Interviewer: The target is a dinitrogenase iron-molybdenum cofactor biosynthesis protein, with this sequence: MKIAFATEENKGIESMLAYHFGRCPYYVFVDVRGTEVKSTETKENPFFNSHEPGVAPKFIANEKAEIIIAGGMGPRAIEWFKNLGVKAITTRPRKIKDILQDYFDGNL

The starting binder is an antibody Fv: VH: EVQLVQSGAEVKKPGSSVKVSCKASGYNIKSYSLHWVRQAPGQSLEWIGYIRPNLGNLDYNQKFKNRATLTVDNPTNTAYMELSSLRSEDTAFYYCVNSPFGLLYWGQGTLVTVSS VL: DIQLTQSPSTLSASVGDRVTITCRASESIRGIYNNALTWFQQKPGKAPKLLMYAASNLASGVPSRFSGSGSGTEFTLTISSLQPDDFATYYCQQYRIRPWSFGQGTKVEVK

Predicted starting complex, target first:
């Protein structure tokens, strides 16, 4: 399973979660199996300055993420993710390693 | 600003049911986990269960699994906790709590009194 | 189920004192990336207020005189210099293994 995080930083799982899924400088993609992180990959957000609807959700879906986690997203973004088969989760911005722990514990 | 506003105090007879509401403002209730916790007067807290509609997650403390029902009404941005077959031991303050971790934002609490 | 035992049950202290509260878990609550322990403050007639999460992380808006430490089964909450606003009851809570559970509380009262 692949989880995408909208992040403010390029620090892998030590990165801070971004406040907005589409206005973030980076996405960190985490490949998990059960409670084990298999790999991480960071990509710069190619649509940081874009106003075109759906480009960021399509990018995340094209990366094969099954889940997108960010500090916030609007109702249009949630609808885009629903239509693309990506589960959208919002949570309070903190280091993504702490978010991963909560996910593994069933607390997210 | 995130707020959770709960329904008012209730007085119930043993054997009846109570349904406590929790209206969220400042965020979409279906997008975060919502926990229910109770506290009997002068005692510690007890976790009842949680719900997160967007993920389909729902779990109960086994103690309450057959009596508690957690639901969310997305159009009104309101969560509900229903507890059936009430006993005098169920007299407590009931809290809804929005928590991505560690029970962060609490409702003001709802006193439910169960007496004959 | 994981039981949390706090000590002391009641603590008498004066403004300016260093206060230490202990929480012991019946089994380890250590995760891969953190310890799943929360500290709350509760005043009479009020809902609990979050102080610390993941054992040692200070919650937003909480004064820096509060700190948390510990790992596995033994945890402490420390108030470095007690203030008048700090007279309250304190609870630890674990969120590692369901059902989530709370300590019995520690009442910090004026000496």
């Amino acid at each position: 399973m692949k989880i995408a995080f909208a992040t403010e930083e390029n620090k892998g799982i030590e990165s801070m979660l971004a406040y907005h899924f589409g206005r973030c400088p980076y996405y960190v993609f985490v490949d998990v199996r059960g409670t084990e992180v298999k790999s991480t990959e960071t990509k710069e957000n190619p649509f940081f300055n874009s106003h075109e609807p759906g480009v960021a959700p399509k990018f995340i879906a094209n990366e094969k993420a099954e889940i997108i986690i960010a500090g916030g997203m609007g109702p249009r973004a949630i609808e885009w993710f629903k239509n693309l088969g990506v589960k959208a989760i919002t949570t309070r911005p903190r280091k993504i390693k702490d978010i991963l722990q909560d996910y593994f514990d069933g607390n997210l | 600003e995130v707020q959770l506003v709960q329904s008012g105090a209730e007085v119930k007879k043993p054997g009846s049911s109570v349904k406590v509401s929790c209206k969220a403002s400042g965020y979409n209730i279906k997008s975060y986990s919502l926990h229910w916790v109770r506290q009997a007067p002068g005692q510690s807290l007890e976790w009842i269960g949680y719900i997160r509609p967007n993920l389909g997650n729902l779990d109960y403390n086994q103690k309450f699994k057959n009596r508690a029902t957690l639901t969310v009404d997305n159009p009104t941005n309101t969560a509900y906790m229903e507890l059936s077959s009430l006993r005098s031991e169920d007299t407590a303050f009931y809290y809804c709590v929005n928590s991505p971790f560690g029970l962060l934002y609490w409702g003001q609490g709802t006193l439910v009194t169960v007496s004959s | 189920d994981i039981q949390l035992t706090q000590s002391p049950s009641t603590l008498s202290a004066s403004v300016g004192d260093r206060v230490t509260i202990t929480c012991r878990a019946s089994e380890s609550i250590r995760g891969i990336y953190n310890n799943a322990l929360t500290w709350f403050q509760q005043k009479p007639g009020k809902a609990p207020k979050l102080l610390m999460y993941a054992a040692s992380n200070l919650a937003s808006g909480v004064p820096s005189r509060f700190s948390g430490s510990g790992s596995g089964t033994e945890f402490t909450l420390t108030i470095s210099s007690l203030q008048p606003d700090d007279f309250a009851t304190y609870y630890c809570q674990q969120y590692r293994i369901r059902p989530w559970s709370f300590g019995q509380g520690t009442k910090v009262e004026v000496k």

Where does it sit?

Designer: Across a target strand running from K87 to T91, a basic loop carrying R92 and R94, a helix presenting Q101 and the acidic D98, D102 and D105, and the tail from G106 to L108. HC and LC mark the antibody's heavy and light chains, each numbered sequentially; residues without a chain label are the target's. Every structure and binding effect here is predicted by computation rather than measured at the bench.

Interviewer: What does HC L104R do?

Designer: Predicted affinity falls. This CDR-H3 leucine rests against target R92, and with arginine there is no reliable placement of the antibody. Putting one positive charge beside another is a plausible cause. The start remains the working design.

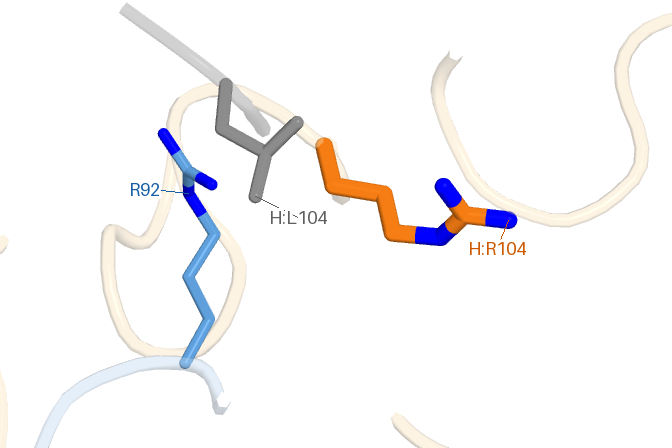
HC L104R is shown near target R92, with the old side chain gray, the new one orange and the target blue. Each close-up shows one of several predicted models, with close polar atoms joined by dashes; a bond that most other predictions lack is treated as absent in the text.

Interviewer: And LC R96K, R98N and W100Y together?

Designer: That variant is predicted to bind far worse. In CDR-L3, LC R96 forms a salt bridge with D105, LC R98 grazes D105 and G106, and LC W100 lies against N107. The new binding arrangement is uncertain, and no single mutation can be blamed.

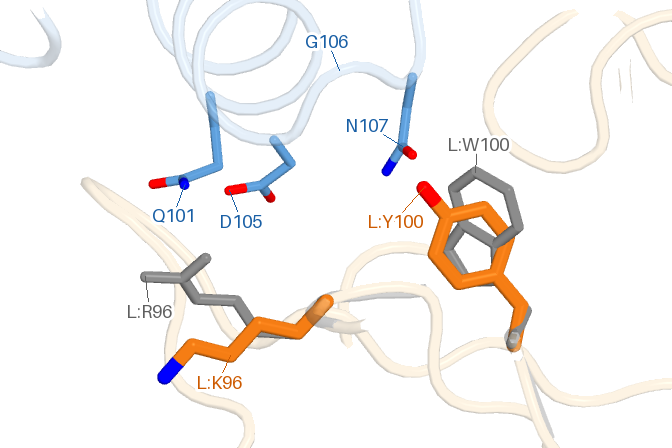
LC R96K and W100Y are laid onto the earlier pose beside target Q101, D105, G106 and N107.

Interviewer: What about LC N34E?

Designer: Predicted affinity falls sharply. The CDR-L1 asparagine hydrogen-bonds to D98 and leans on Q101. Glutamate yields no dependable pose, probably because it brings a negative charge to an already acidic helix face.

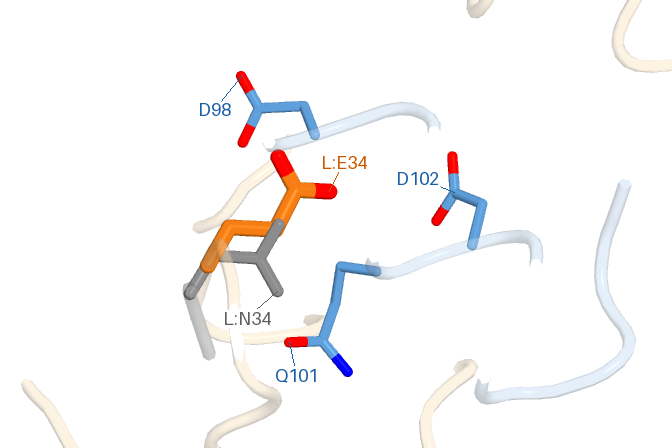
LC N34E is overlaid on the earlier pose with target D98, Q101 and D102.

Interviewer: Suppose HC Y32D and F101N come with LC Y33R?

Designer: The antibody is predicted to bind much worse. HC Y32 had touched T90 and T91 and hydrogen-bonded to the G71 backbone. HC F101 had lain against R92 and R94, and LC Y33 against I13, K97, L100 and F104. Losing so much aromatic surface may be the problem, but the new geometry is unresolved and the effects are inseparable.

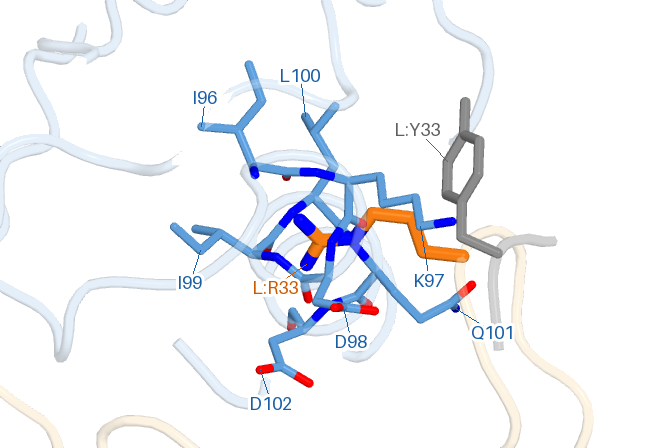
LC Y33R is placed on the earlier pose along target residues I96 to D102.

Interviewer: How does LC I32T fare?

Designer: Predicted affinity rises, and this becomes the working design. The smaller, more polar threonine gives up isoleucine's contact with T35 but keeps the backbone hydrogen bond to Q101. Elsewhere, LC Y53 gains contact with R94, while HC Y50 loses its hydrogen bond to the G106 backbone. These exchanges don't clearly explain the gain.

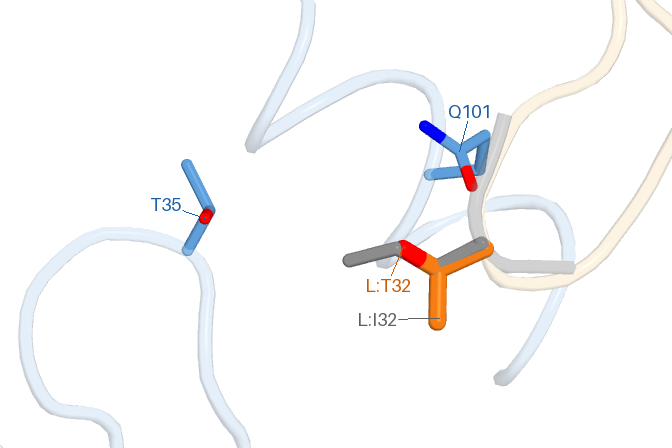
LC I32T appears with target T35 and Q101.

Interviewer: What happens on adding LC N34H?

Designer: It is predicted to bind better, so the mutation is kept. Histidine preserves the hydrogen bond to D98 and the packing against Q101. It also hydrogen-bonds to D102, rests on D98 and makes a backbone hydrogen bond to Q101. The ring can donate hydrogen bonds without bringing a negative charge, which likely suits this helix where glutamate did not. Meanwhile HC Y50 regains its bond to G106, and LC Y33 trades packing against F104 for Q101.

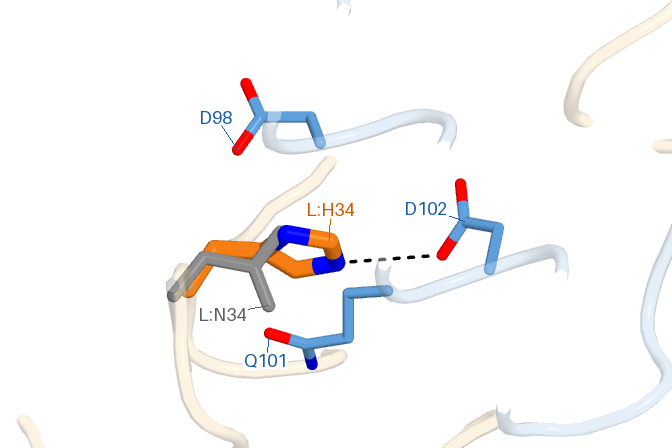
LC N34H is drawn with target D98, Q101 and D102.

Interviewer: And LC Y53K, in the framework?

Designer: There is a large fall in predicted affinity. In the working design, this tyrosine lies against R92 and hydrogen-bonds to it. Lysine instead puts a positive charge near R92 and R94, which suggests repulsion. HC F101 gains contact with R92, but HC Y50 loses its bond to G106.

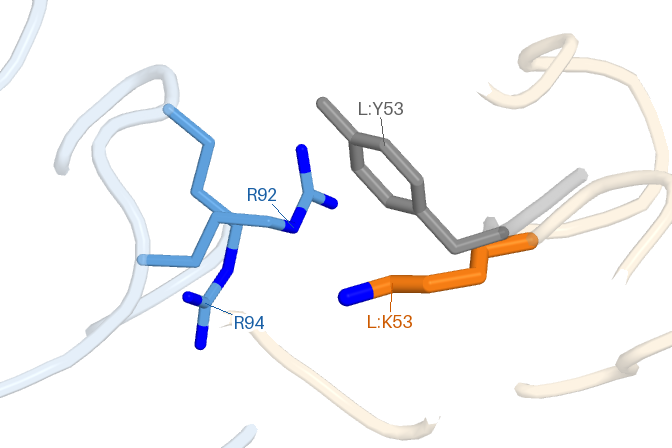
LC Y53K is shown beside target R92 and R94.

Interviewer: What does LC Y33D do?

Designer: It is predicted to bind far worse. The tyrosine nestles against I13, K97 and Q101, with a backbone hydrogen bond to Q101. The variant cannot be placed with confidence. A short, charged aspartate presumably can't replace the ring's broad surface, even with a target lysine nearby.

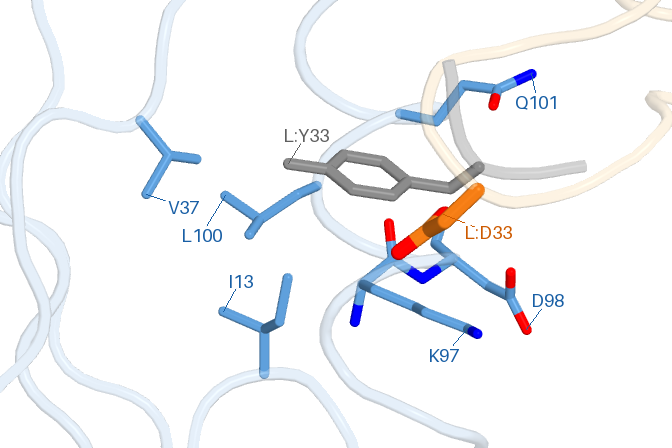
LC Y33D is laid onto the earlier pose among target I13, V37, K97, D98, L100 and Q101.

Interviewer: How about HC Y32E and S99R with LC Y95D?

Designer: Predicted affinity falls. HC E32 swaps tyrosine's packing against T90 for a salt bridge with R92. HC R99 pairs with D102, where serine had no stable partner, and LC D95 retains the backbone hydrogen bond to N107. HC P100 also gains contacts with R92 and R94, and LC Y33 with L100. However, LC H34 loses its bond to D102, perhaps through competition with the arginine. New salt bridges evidently don't guarantee a gain.

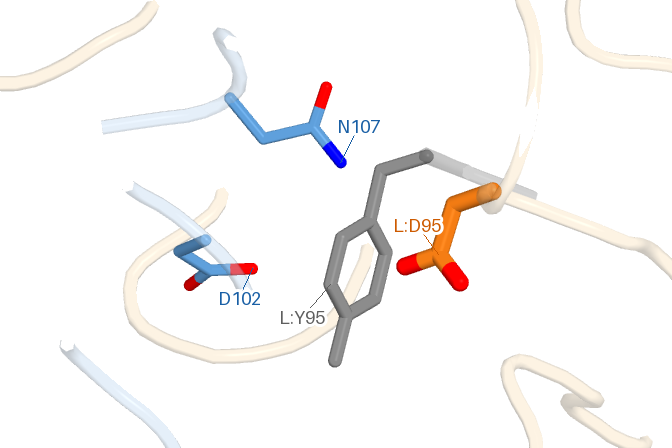
LC Y95D appears beside target D102 and N107.

Interviewer: And HC S99R alone?

Designer: This variant is predicted to bind much worse than the working design. Neither serine nor arginine holds a lasting contact with the target here, so the contacts don't explain the loss.

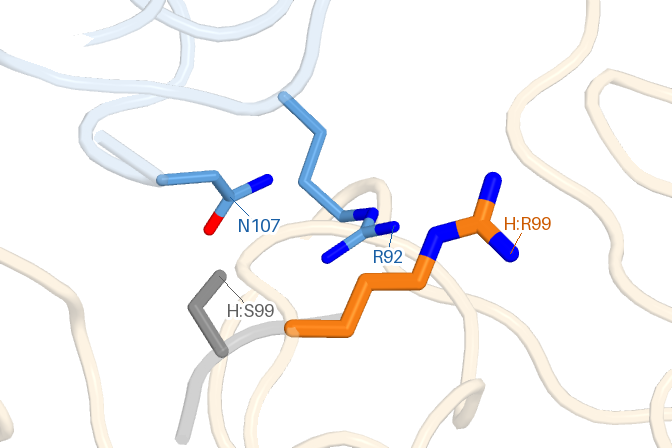
HC S99R is drawn with target R92 and N107.

Interviewer: What comes of HC Y32L with LC G31N and W100H?

Designer: Predicted affinity falls steeply. Beforehand, HC Y32 rests on T90, LC G31 just brushes Q101, and LC W100 both packs against N107 and hydrogen-bonds to it. No trustworthy pose emerges afterward, and any of these mutations could be responsible.

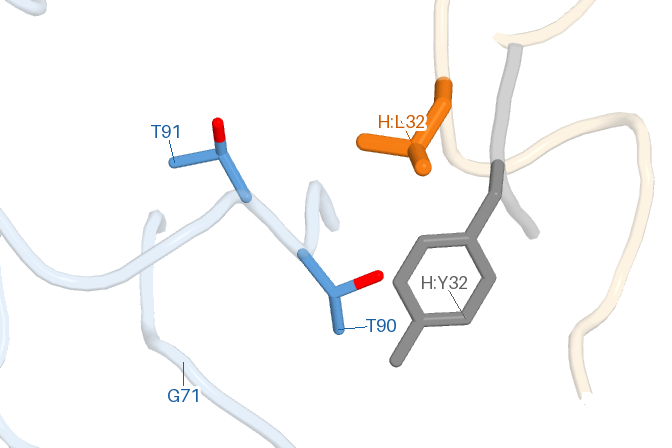
HC Y32L is shown with target G71, T90 and T91.

Interviewer: What about HC Y32E and R52M with LC R98K?

Designer: The combination is predicted to bind better and becomes the working design. HC E32 keeps the packing against T90 and adds a hydrogen bond to it. HC M52 settles against I89, replacing arginine's contact with L108 and its bond to the T90 backbone. LC K98 bonds to the G106 backbone, as arginine did.

Nearby, HC S31 gains a backbone-to-backbone hydrogen bond with T90, HC N54 bonds to the A88 backbone, and HC N28 meets I78. That suggests a closer fit along the target strand, though no mutation can take the credit alone.

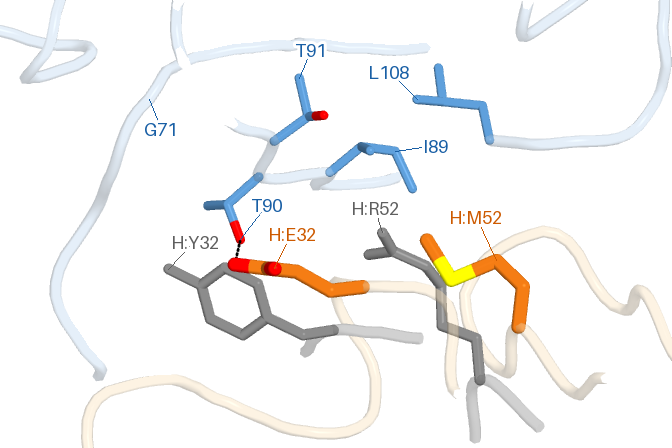
HC Y32E and R52M appear with target G71, I89, T90, T91 and L108.

Interviewer: And HC F101Y with LC Y33H and Y95G?

Designer: Predicted affinity falls. HC Y101 only skims R92, R94 and D102, whereas phenylalanine packed against the arginines. LC H33 keeps K97 and the backbone bond to Q101, but no longer packs against I13 or Q101. LC G95 retains the backbone bond to N107, and HC P100 loses contact with L108. Thinner packing overall is a reasonable explanation.

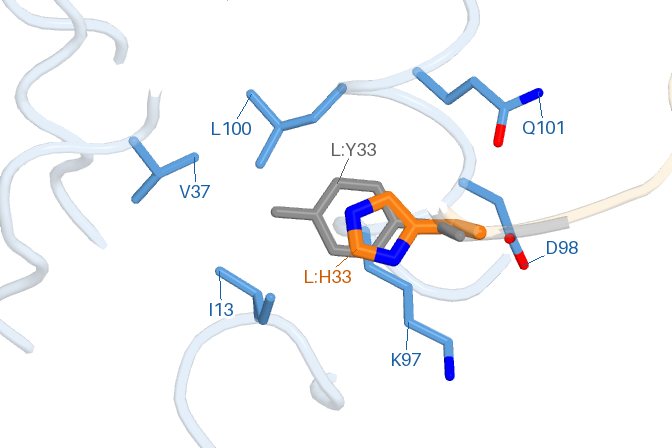
LC Y33H is shown among target I13, V37, K97, D98, L100 and Q101.

Interviewer: What does LC Y95D do by itself?

Designer: Predicted affinity is about unchanged, and tyrosine stays. Aspartate keeps the backbone bond to N107 and adds packing there, but sits near the similarly charged D102. HC K30 also approaches positive K82, and HC P100 loses L108. Gains and costs may cancel.

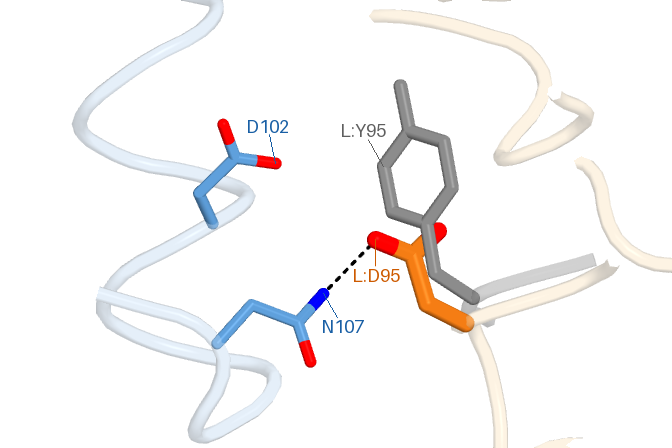
LC Y95D is drawn with target D102 and N107.

Interviewer: How does HC S99R behave in the current working design?

Designer: It is predicted to bind worse. Unlike serine, which has no consistent contact, arginine hydrogen-bonds to the N107 backbone, but LC H34 loses its bond to D102. Since arginine fares poorly whichever partner it finds, or with none, its bulk or charge may simply not suit this spot in CDR-H3.

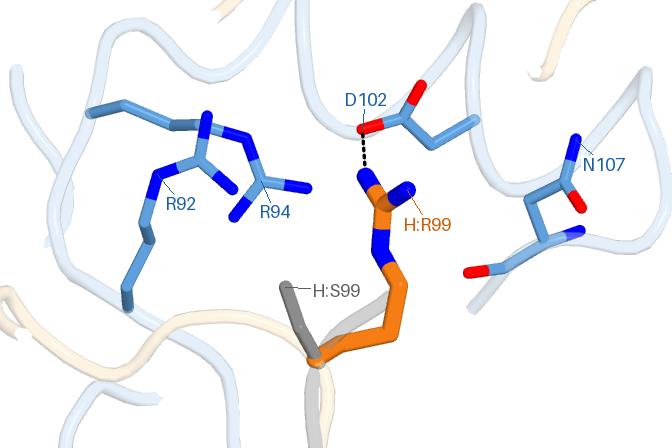
HC S99R appears with target R92, R94, D102 and N107.

Interviewer: And LC G31I?

Designer: Predicted affinity falls a long way. Glycine makes only glancing contact with Q101, and the variant has no well-defined pose. Lost contact hardly explains that; CDR-L1 may need glycine's small size or backbone freedom.

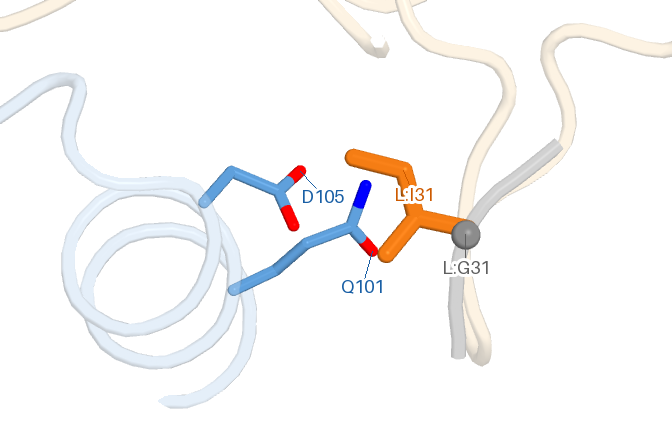
LC G31I is overlaid on the earlier pose near target Q101 and D105.

Interviewer: Which design comes out best overall?

Designer: The one carrying HC Y32E and R52M with LC I32T, N34H and R98K. It is predicted to bind far better than the start, with a confidently modelled interface. Its sequence is: VH: EVQLVQSGAEVKKPGSSVKVSCKASGYNIKSESLHWVRQAPGQSLEWIGYIMPNLGNLDYNQKFKNRATLTVDNPTNTAYMELSSLRSEDTAFYYCVNSPFGLLYWGQGTLVTVSS VL: DIQLTQSPSTLSASVGDRVTITCRASESIRGTYHNALTWFQQKPGKAPKLLMYAASNLASGVPSRFSGSGSGTEFTLTISSLQPDDFATYYCQQYRIKPWSFGQGTKVEVK

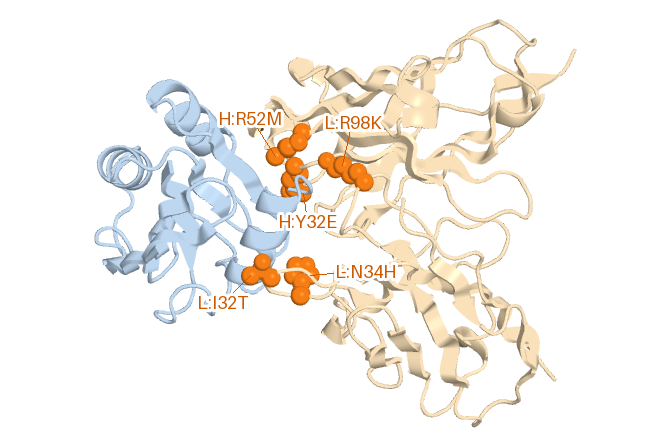
The final complex shows the target in pale blue and the binder in pale orange, with side chains that differ from the start as orange spheres.

Interviewer: So what does this target want from a binder?

Designer: At the acidic helix, the predictions favor a hydrogen-bonding histidine at LC 34, a large aromatic at LC 33, threonine over isoleucine at LC 32, and glycine at LC 31. Around R92 and R94, they favor uncharged packing surfaces, supplied by LC Y53, HC L104 and HC F101.

Along the strand, the favored combination has HC E32 hydrogen-bonding to T90 and nonpolar HC M52 joining HC L55 against I89. Toward the tail, LC R96 pairs with D105, LC W100 holds N107, and HC Y50 and LC K98 bond to the G106 backbone. Support for these strand and tail choices, and for HC F101, comes only from modelled contacts and combined mutations.

The predictions argue against positive charges facing the basic loop, acids at LC 33 or 34, arginine at HC 99 and a bulky side chain at LC 31.